The target, a RimJ/RimL family protein N-acetyltransferase from Pseudomonadota, has the sequence MRSNDRMAVRPFSPADADAFYAAVRASIDSLSYWMPWCTPAYSLQEARAWMAYCEDVWRAGSAFPLGIFDLASGQVLGGTGIHDVNSAYRMGSLGYWVGTPHTGRGVARAAARMAADIGFKELALTRLEIVVLLHNAASQHVAQAIGARKECDARNRLYFNGVAEDASVYGLLPADIGNV

The starting design, a minibinder of 71 residues, has the sequence MRKLSKKLREKQREYFEVAIELGEKKGINIDEFFSAGFRAMMFDFYIDRMSEEELDEVFDRKIKRLKNALK

A model of the two together, with the target as the first chain:
Amino acid sequence: MRSNDRMAVRPFSPADADAFYAAVRASIDSLSYWMPWCTPAYSLQEARAWMAYCEDVWRAGSAFPLGIFDLASGQVLGGTGIHDVNSAYRMGSLGYWVGTPHTGRGVARAAARMAADIGFKELALTRLEIVVLLHNAASQHVAQAIGARKECDARNRLYFNGVAEDASVYGLLPADIGNV
Amino acid sequence: MRKLSKKLREKQREYFEVAIELGEKKGINIDEFFSAGFRAMMFDFYIDRMSEEELDEVFDRKIKRLKNALK
């Protein structure tokens, strides 16, 4: 677990299902817009299934999802974590989401830095990538703010939503975020 | 991870084309609060749990909803 004076970043557990469900409901309009699976019928059972999935991928070492928790209220502010893990090369990709009510408050930046620290110090990764769709200034600012360095614009770097997309690749190393 | 049929991939593409158009019209940028990698991971989780019939119906409903919002 990592924390500052306002929030904690830690793995989800089954006990977090109610708080996670509430966070999804609070952002349902924006999530349902872009996420085909997210509908007004999103249920607590689906939140529980996501909690179980998070535990499964942690155990397998294939991804390391983390919750962002408000220290004062215990509210889920969003999520962060490491995905697309390549254990042979000891690297992965850093991602995040912040609930709509909590955007614009530096939550993504603080949480991503804590996730990077976990990845380097607890998971023994040697590199994290932040892969940002072209022209996404908000995600570029998060990558830059945590010390990542733009390495290239990669053609067809992402595939999702039925379309291949170009993306900027930012690299982050242990030395970029402080003492190794 | 599940490979979608050609029919479903075509509907998925149509859905996101309409969603992009609506997002531009309304000034909504999902990447401001949801990174591309996490969107992909959650998408993979949910499509593995849905039948082709369920996905087909969901895409049809979402495409219709988005097109109505463009009017």

The site on the target comprises a helix and loop running from Leu31 to Trp37, a strand bearing Gly95 to Val98, a helical face with Trp50 and Tyr53, and a turn around Phe160 and Asn161. The binder meets it with three helices and the loop joining the first two. All structures and outcomes described here are computed, and none has been confirmed by experiment.

The first round puts valine in place of Arg13, methionine in place of Phe43 and leucine in place of Arg65, one in each binder helix. Predicted binding strength seems lower than for the starting design, which remains the running best. Phe43 originally rests on target Pro36, while both arginines only graze the target. The variant cannot be placed reliably, so the cause stays open.

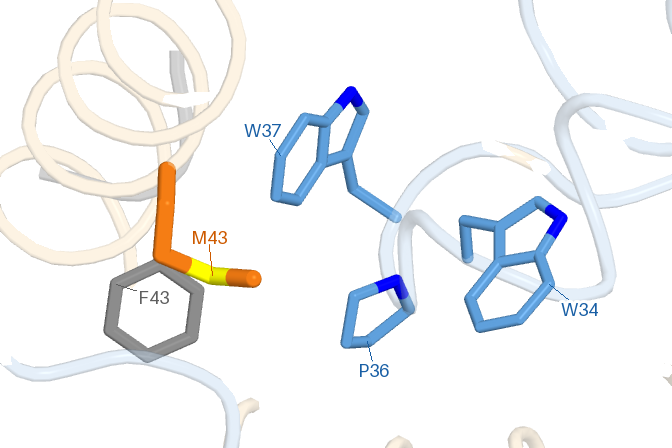
Methionine (orange) in place of binder Phe43 (gray), with target Trp34, Pro36 and Trp37 in blue. In every panel, a dashed line is a polar contact in that particular model; only those that persist from model to model count as bonds in the text.

The second round tries leucine in place of Ala19, tyrosine in place of Glu32 and lysine in place of Arg39. The variant's modelled affinity probably sinks below the running best. Arg39, in the second helix, lies against target Met35 and Phe160, whereas the other two make marginal contact. Lysine may cover that surface less well, but no dependable structure supports this.

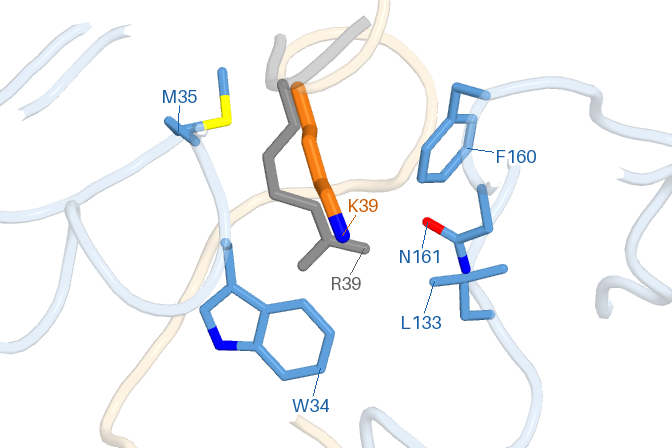
Lysine in place of binder Arg39, near target Trp34, Met35 and Phe160.

With alanine in place of Phe16 and tyrosine in place of Phe34, the target is predicted to be engaged worse than by the running best. Binder Phe16 had covered target Trp34, Pro36 and Asn161, and Phe34 had met target Leu31 and Trp97. The new arrangement is uncertain, though either losing a ring or burying a hydroxyl could be costly.

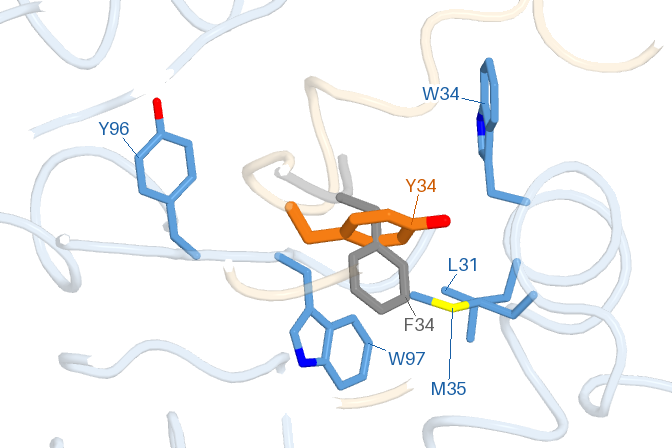
Tyrosine in place of binder Phe34, among target Leu31, Met35 and Trp97.

The fourth round combines tyrosine in place of Asn29, threonine in place of Phe38 and lysine in place of Phe45. Computed affinity is sharply down, and no trustworthy pose emerges. In the running best, Asn29 has no steady partner, but Phe38 nestles among target Gly79 to Gly81, His83 and Gly95 to Trp97, and Phe45 leans on target Ala49, Trp50 and Tyr53. Exchanging both rings for polar side chains plausibly strips the second helix of its anchors.

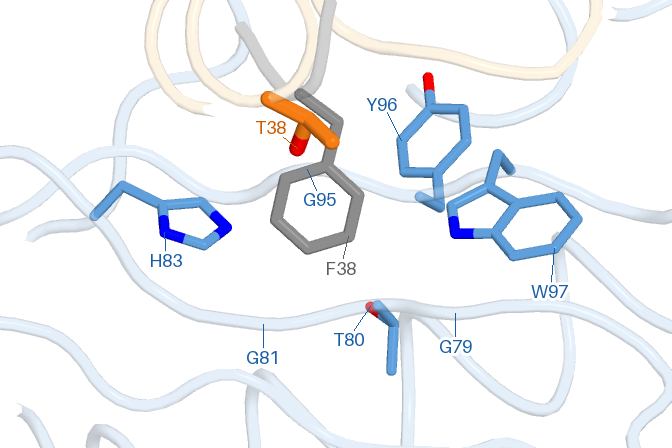
Threonine in place of binder Phe38, with target Thr80, His83, Tyr96 and Trp97.

When tyrosine in place of Phe38, phenylalanine in place of Met41 and phenylalanine in place of Tyr46 are introduced into the second helix, predicted binding is improved. Tyr38 stays against the target strand and adds a hydrogen bond to the backbone of target Thr80. Phe41 keeps methionine's contact with target Trp50 and also reaches Tyr53, Ala63 and His83. Phe46 gives up a hydrogen bond to target Tyr42 and sits on Pro36 and Trp37. A satisfied hydroxyl and broader aromatic packing may both help, and all three substitutions enter the running best.

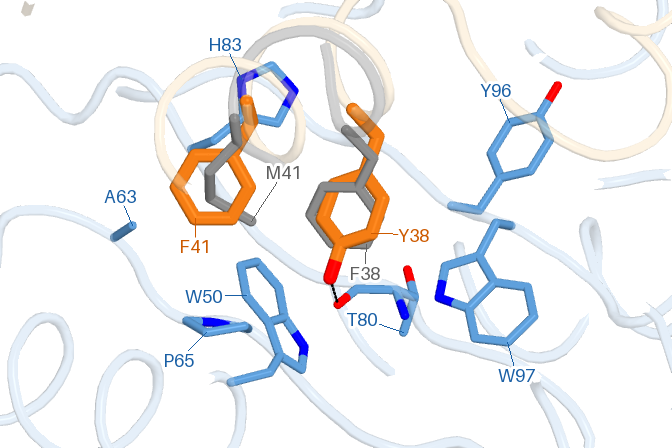
Tyrosine in place of binder Phe38 and phenylalanine in place of Met41, with target Trp50, Thr80, His83 and Trp97.

The sixth round places lysine at binder Phe34 and tryptophan at the new Phe41. Expected binding strength seems far lower than for the running best. Phe34 occupies a nonpolar patch of target Leu31, Met35 and Trp97, where a charge would probably be unwelcome, and tryptophan might crowd the space at position 41. Without a reliable model of the complex, both ideas remain conjecture.

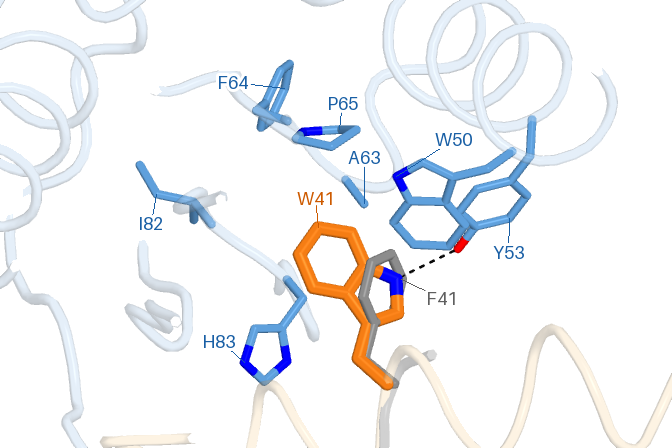
Tryptophan in place of binder Phe41, among target Trp50, Tyr53, Ala63 and His83.

Next come arginine in place of Tyr15, isoleucine in place of Ala19 and histidine in place of Phe46. This variant's predicted affinity falls far below the running best. Beforehand, Tyr15 bonds to the backbone of target Tyr33 and Met35, Ala19 fits against target Trp34, and Phe46 covers target Pro36 and Trp37. All three substitutions could therefore disturb one stretch of the target, although their own contacts are unresolved.

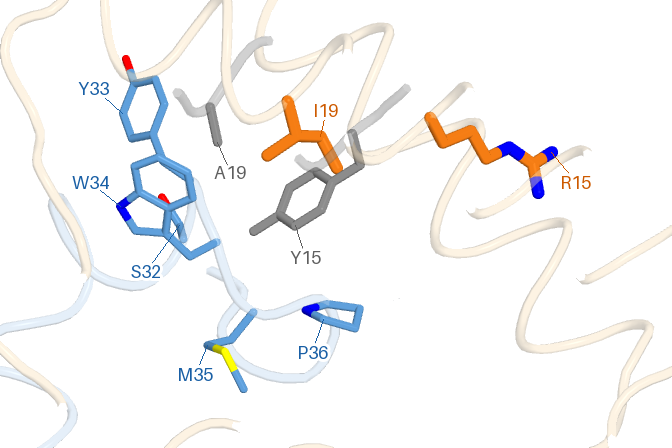
Arginine in place of binder Tyr15 and isoleucine in place of Ala19, beside target Ser32 to Pro36.

With tyrosine in place of Phe33, leucine in place of Val58 and tyrosine in place of Phe59, the target is engaged better in the prediction, and this becomes the running best. Binder Tyr33 retains the backbone hydrogen bond to target Val98 and the contact with Thr103. In the third helix, Tyr59 stays on target Pro36, and Leu58 now settles on that proline, which valine scarcely reached. Elsewhere, binder Arg13 gains a bond to the backbone of target Gly162. The longer leucine may contribute, but it is not tested alone.

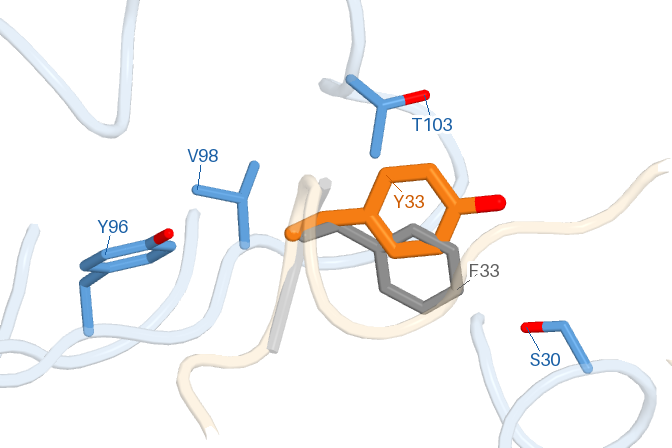
Tyrosine in place of binder Phe33, near target Val98 and Thr103.

The ninth round brings isoleucine in place of Ala36 and asparagine in place of Phe43, both in the second helix. Computed affinity is up by a wide margin, and both are carried forward. Where alanine touched only target Leu133, isoleucine spans Leu133, Leu158 and Phe160, apparently filling a hydrophobic hollow. Asn43 preserves the contact with target Pro36 and adds a hydrogen bond to Trp37. Together these seem to outweigh the contacts lost elsewhere, including some at binder Asp31.

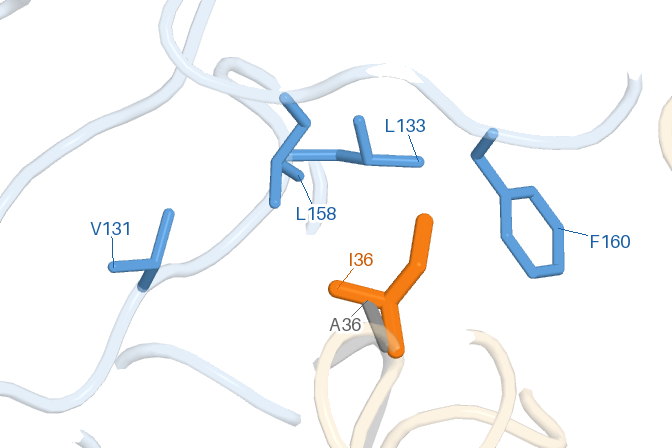
Isoleucine in place of binder Ala36, with target Val131, Leu133, Leu158 and Phe160.

When serine in place of Ala19 and leucine in place of Arg39 are introduced into the running best, modelled binding is greatly weakened. Ser19 remains on target Trp34 and bonds to the backbone of target Tyr33, while Leu39 keeps arginine's partners, target Met35 and Phe160, and adds Trp34. These local contacts do not explain the decline. Losses further away, such as the backbone bond between binder Arg13 and target Asn161, may play a part.

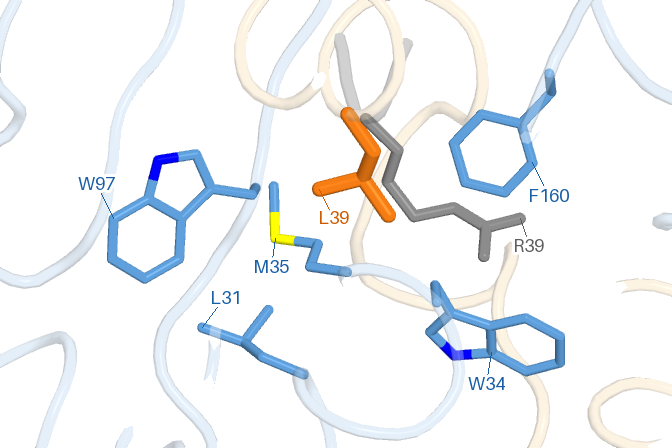
Leucine in place of binder Arg39, with target Trp34, Met35, Trp97 and Phe160.

The eleventh round joins methionine in place of Phe16 and glycine in place of binder Tyr33 with leucine in place of Arg39. Predicted binding strength seems lower than for the running best. Met16 holds most of the ring's contacts around target Phe160, trading Glu165 for Trp34. Gly33 keeps the backbone bond to target Val98 but has no side chain to lay on Thr103, and Leu39 again adds target Trp34. Removing two rings may thin the interface, though the effects cannot be separated.

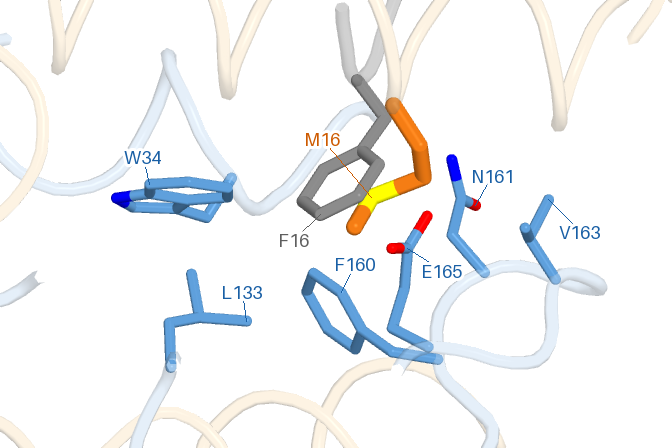
Methionine in place of binder Phe16, among target Trp34, Phe160, Asn161, Val163 and Glu165.

The twelfth round sets arginine in place of Tyr15 and phenylalanine in place of Tyr59. The variant's computed affinity probably sinks far below the running best. Arg15 bonds to target Asn161 and the backbone of target Tyr33 and Trp34, but loses tyrosine's bond to Met35 and its packing against target Tyr33. Binder Lys62 also releases target Met35, while Phe59 stays on Pro36. A looser hold on this target loop is a reasonable inference.

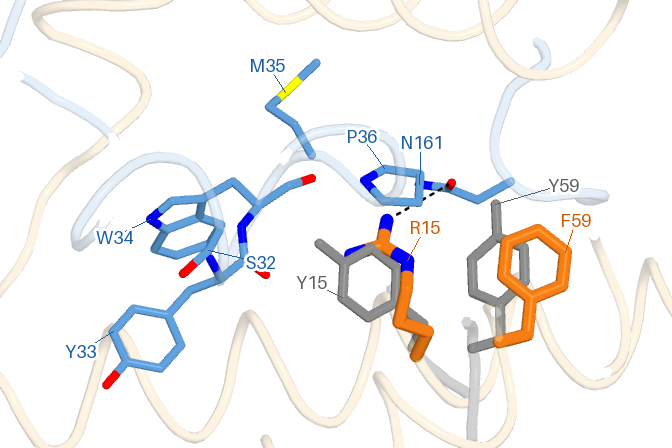
Arginine in place of binder Tyr15 and phenylalanine in place of Tyr59, with target Ser32 to Pro36 and Asn161.

With lysine in place of Ile20 and glycine in place of binder Tyr33, the target is expected to be engaged much worse than by the running best. Neither side chain at position 20, in the first helix, has a lasting target contact. Glycine again forfeits target Thr103, and binder Asn29 and Glu32 both leave target Ala138. A more flexible binder loop could account for this, but an indirect effect of the lysine is not excluded.

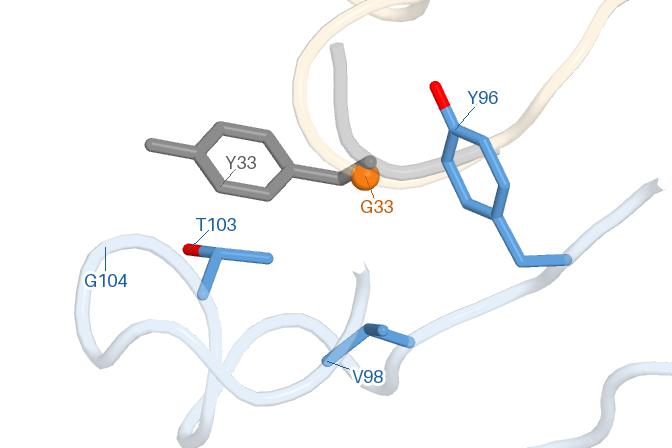
Glycine in place of binder Tyr33, near target Tyr96, Val98, Thr103 and Gly104.

The fourteenth round has phenylalanine in place of Ser35, valine in place of Ile36 and tryptophan in place of Arg65. Predicted affinity is steeply down. Phe35 keeps the backbone pairing with target Tyr96 and reaches Ile130, Val132 and Ser139, but lacks the hydroxyl with which serine bonded to the Tyr96 backbone. Val36 has the same partners as isoleucine. Trp65 exchanges a hydrogen bond to target Ser32 and contact with target Tyr33 for packing on Ser32 and Pro40. Added bulk seems a poor return for the lost polar bonds.

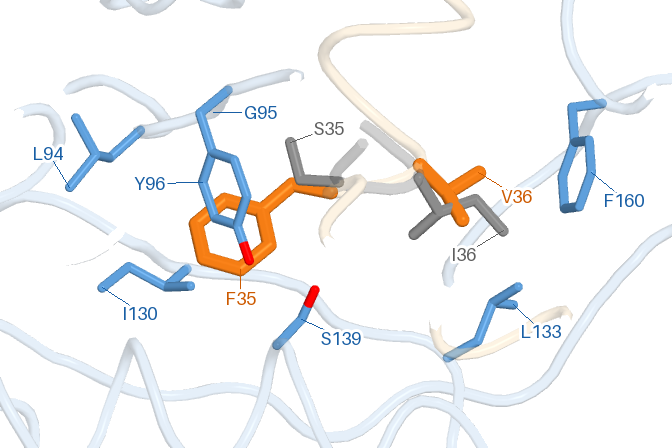
Phenylalanine in place of binder Ser35 and valine in place of Ile36, with target Tyr96, Ile130, Leu133 and Phe160.

When lysine in place of Ile20 is paired with leucine in place of Arg39, modelled binding is much weaker than for the running best. Lys20 merely brushes target Trp34 and Glu165, and Leu39 lies on target Trp34, Met35 and Phe160. Binder Asn29 loses its hold on target Asn136 and Ala138. Every variant with Leu39 fares worse, which suggests that arginine's length or charge matters, although the substitution never appears alone.

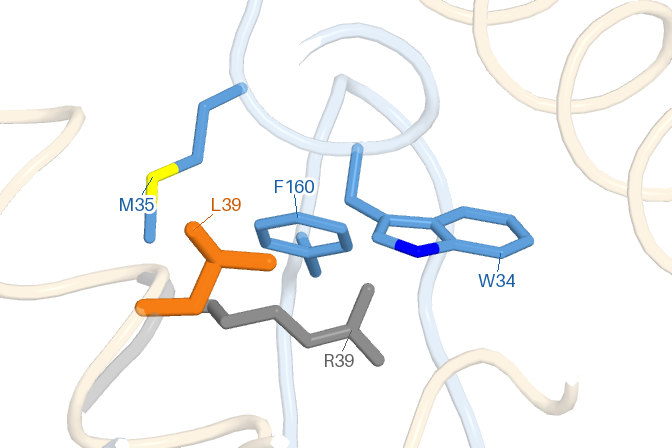
Leucine in place of binder Arg39, beside target Trp34, Met35 and Phe160.

The best design overall is that of the ninth round, which is predicted to bind far better than the start and has a confidently modelled interface. It carries Tyr33, Ile36, Tyr38, Phe41, Asn43, Phe46, Leu58 and Tyr59, and its sequence is MRKLSKKLREKQREYFEVAIELGEKKGINIDEYFSIGYRAFMNDFFIDRMSEEELDELYDRKIKRLKNALK

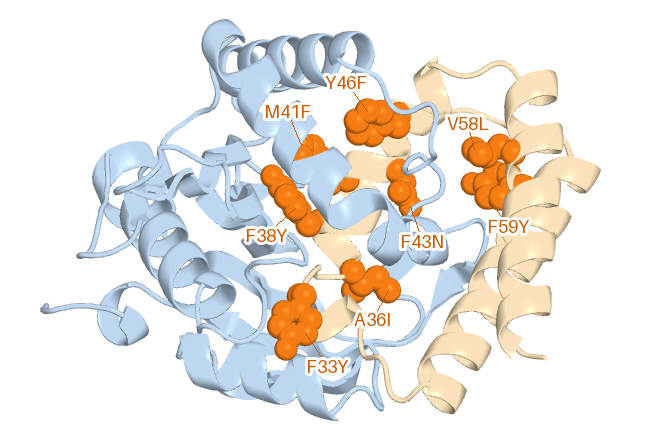
The final complex, with the target pale blue, the binder pale orange and the side chains that differ from the start as orange spheres.

The predictions favor a second binder helix rich in aromatic rings, with Tyr38 bonded to the backbone of target Thr80, and Phe41, Phe45 and Phe46 gathered around target Trp50. In the same helix they favor a branched hydrophobic residue at 36 facing target Leu133, Leu158 and Phe160, arginine at 39, and a hydrogen-bonding amide at 43. The binder loop does best when paired with the backbone of target Tyr96 and Val98, with rings at 33 and 34 and a small hydroxyl side chain at 35. From the outer helices, Phe16 covers the target's Phe160 turn, Tyr15 and Lys62 bond to the backbone near target Pro36, and Leu58 and Tyr59 rest on the proline itself.

The predictions disfavor variants with a positive charge at binder positions 15, 20 or 34, glycine at 33, bulk at 35, leucine or lysine at 39, or no ring at 16, 38 or 45. Since every round changes several residues, these preferences are firmer for the combinations than for any single substitution.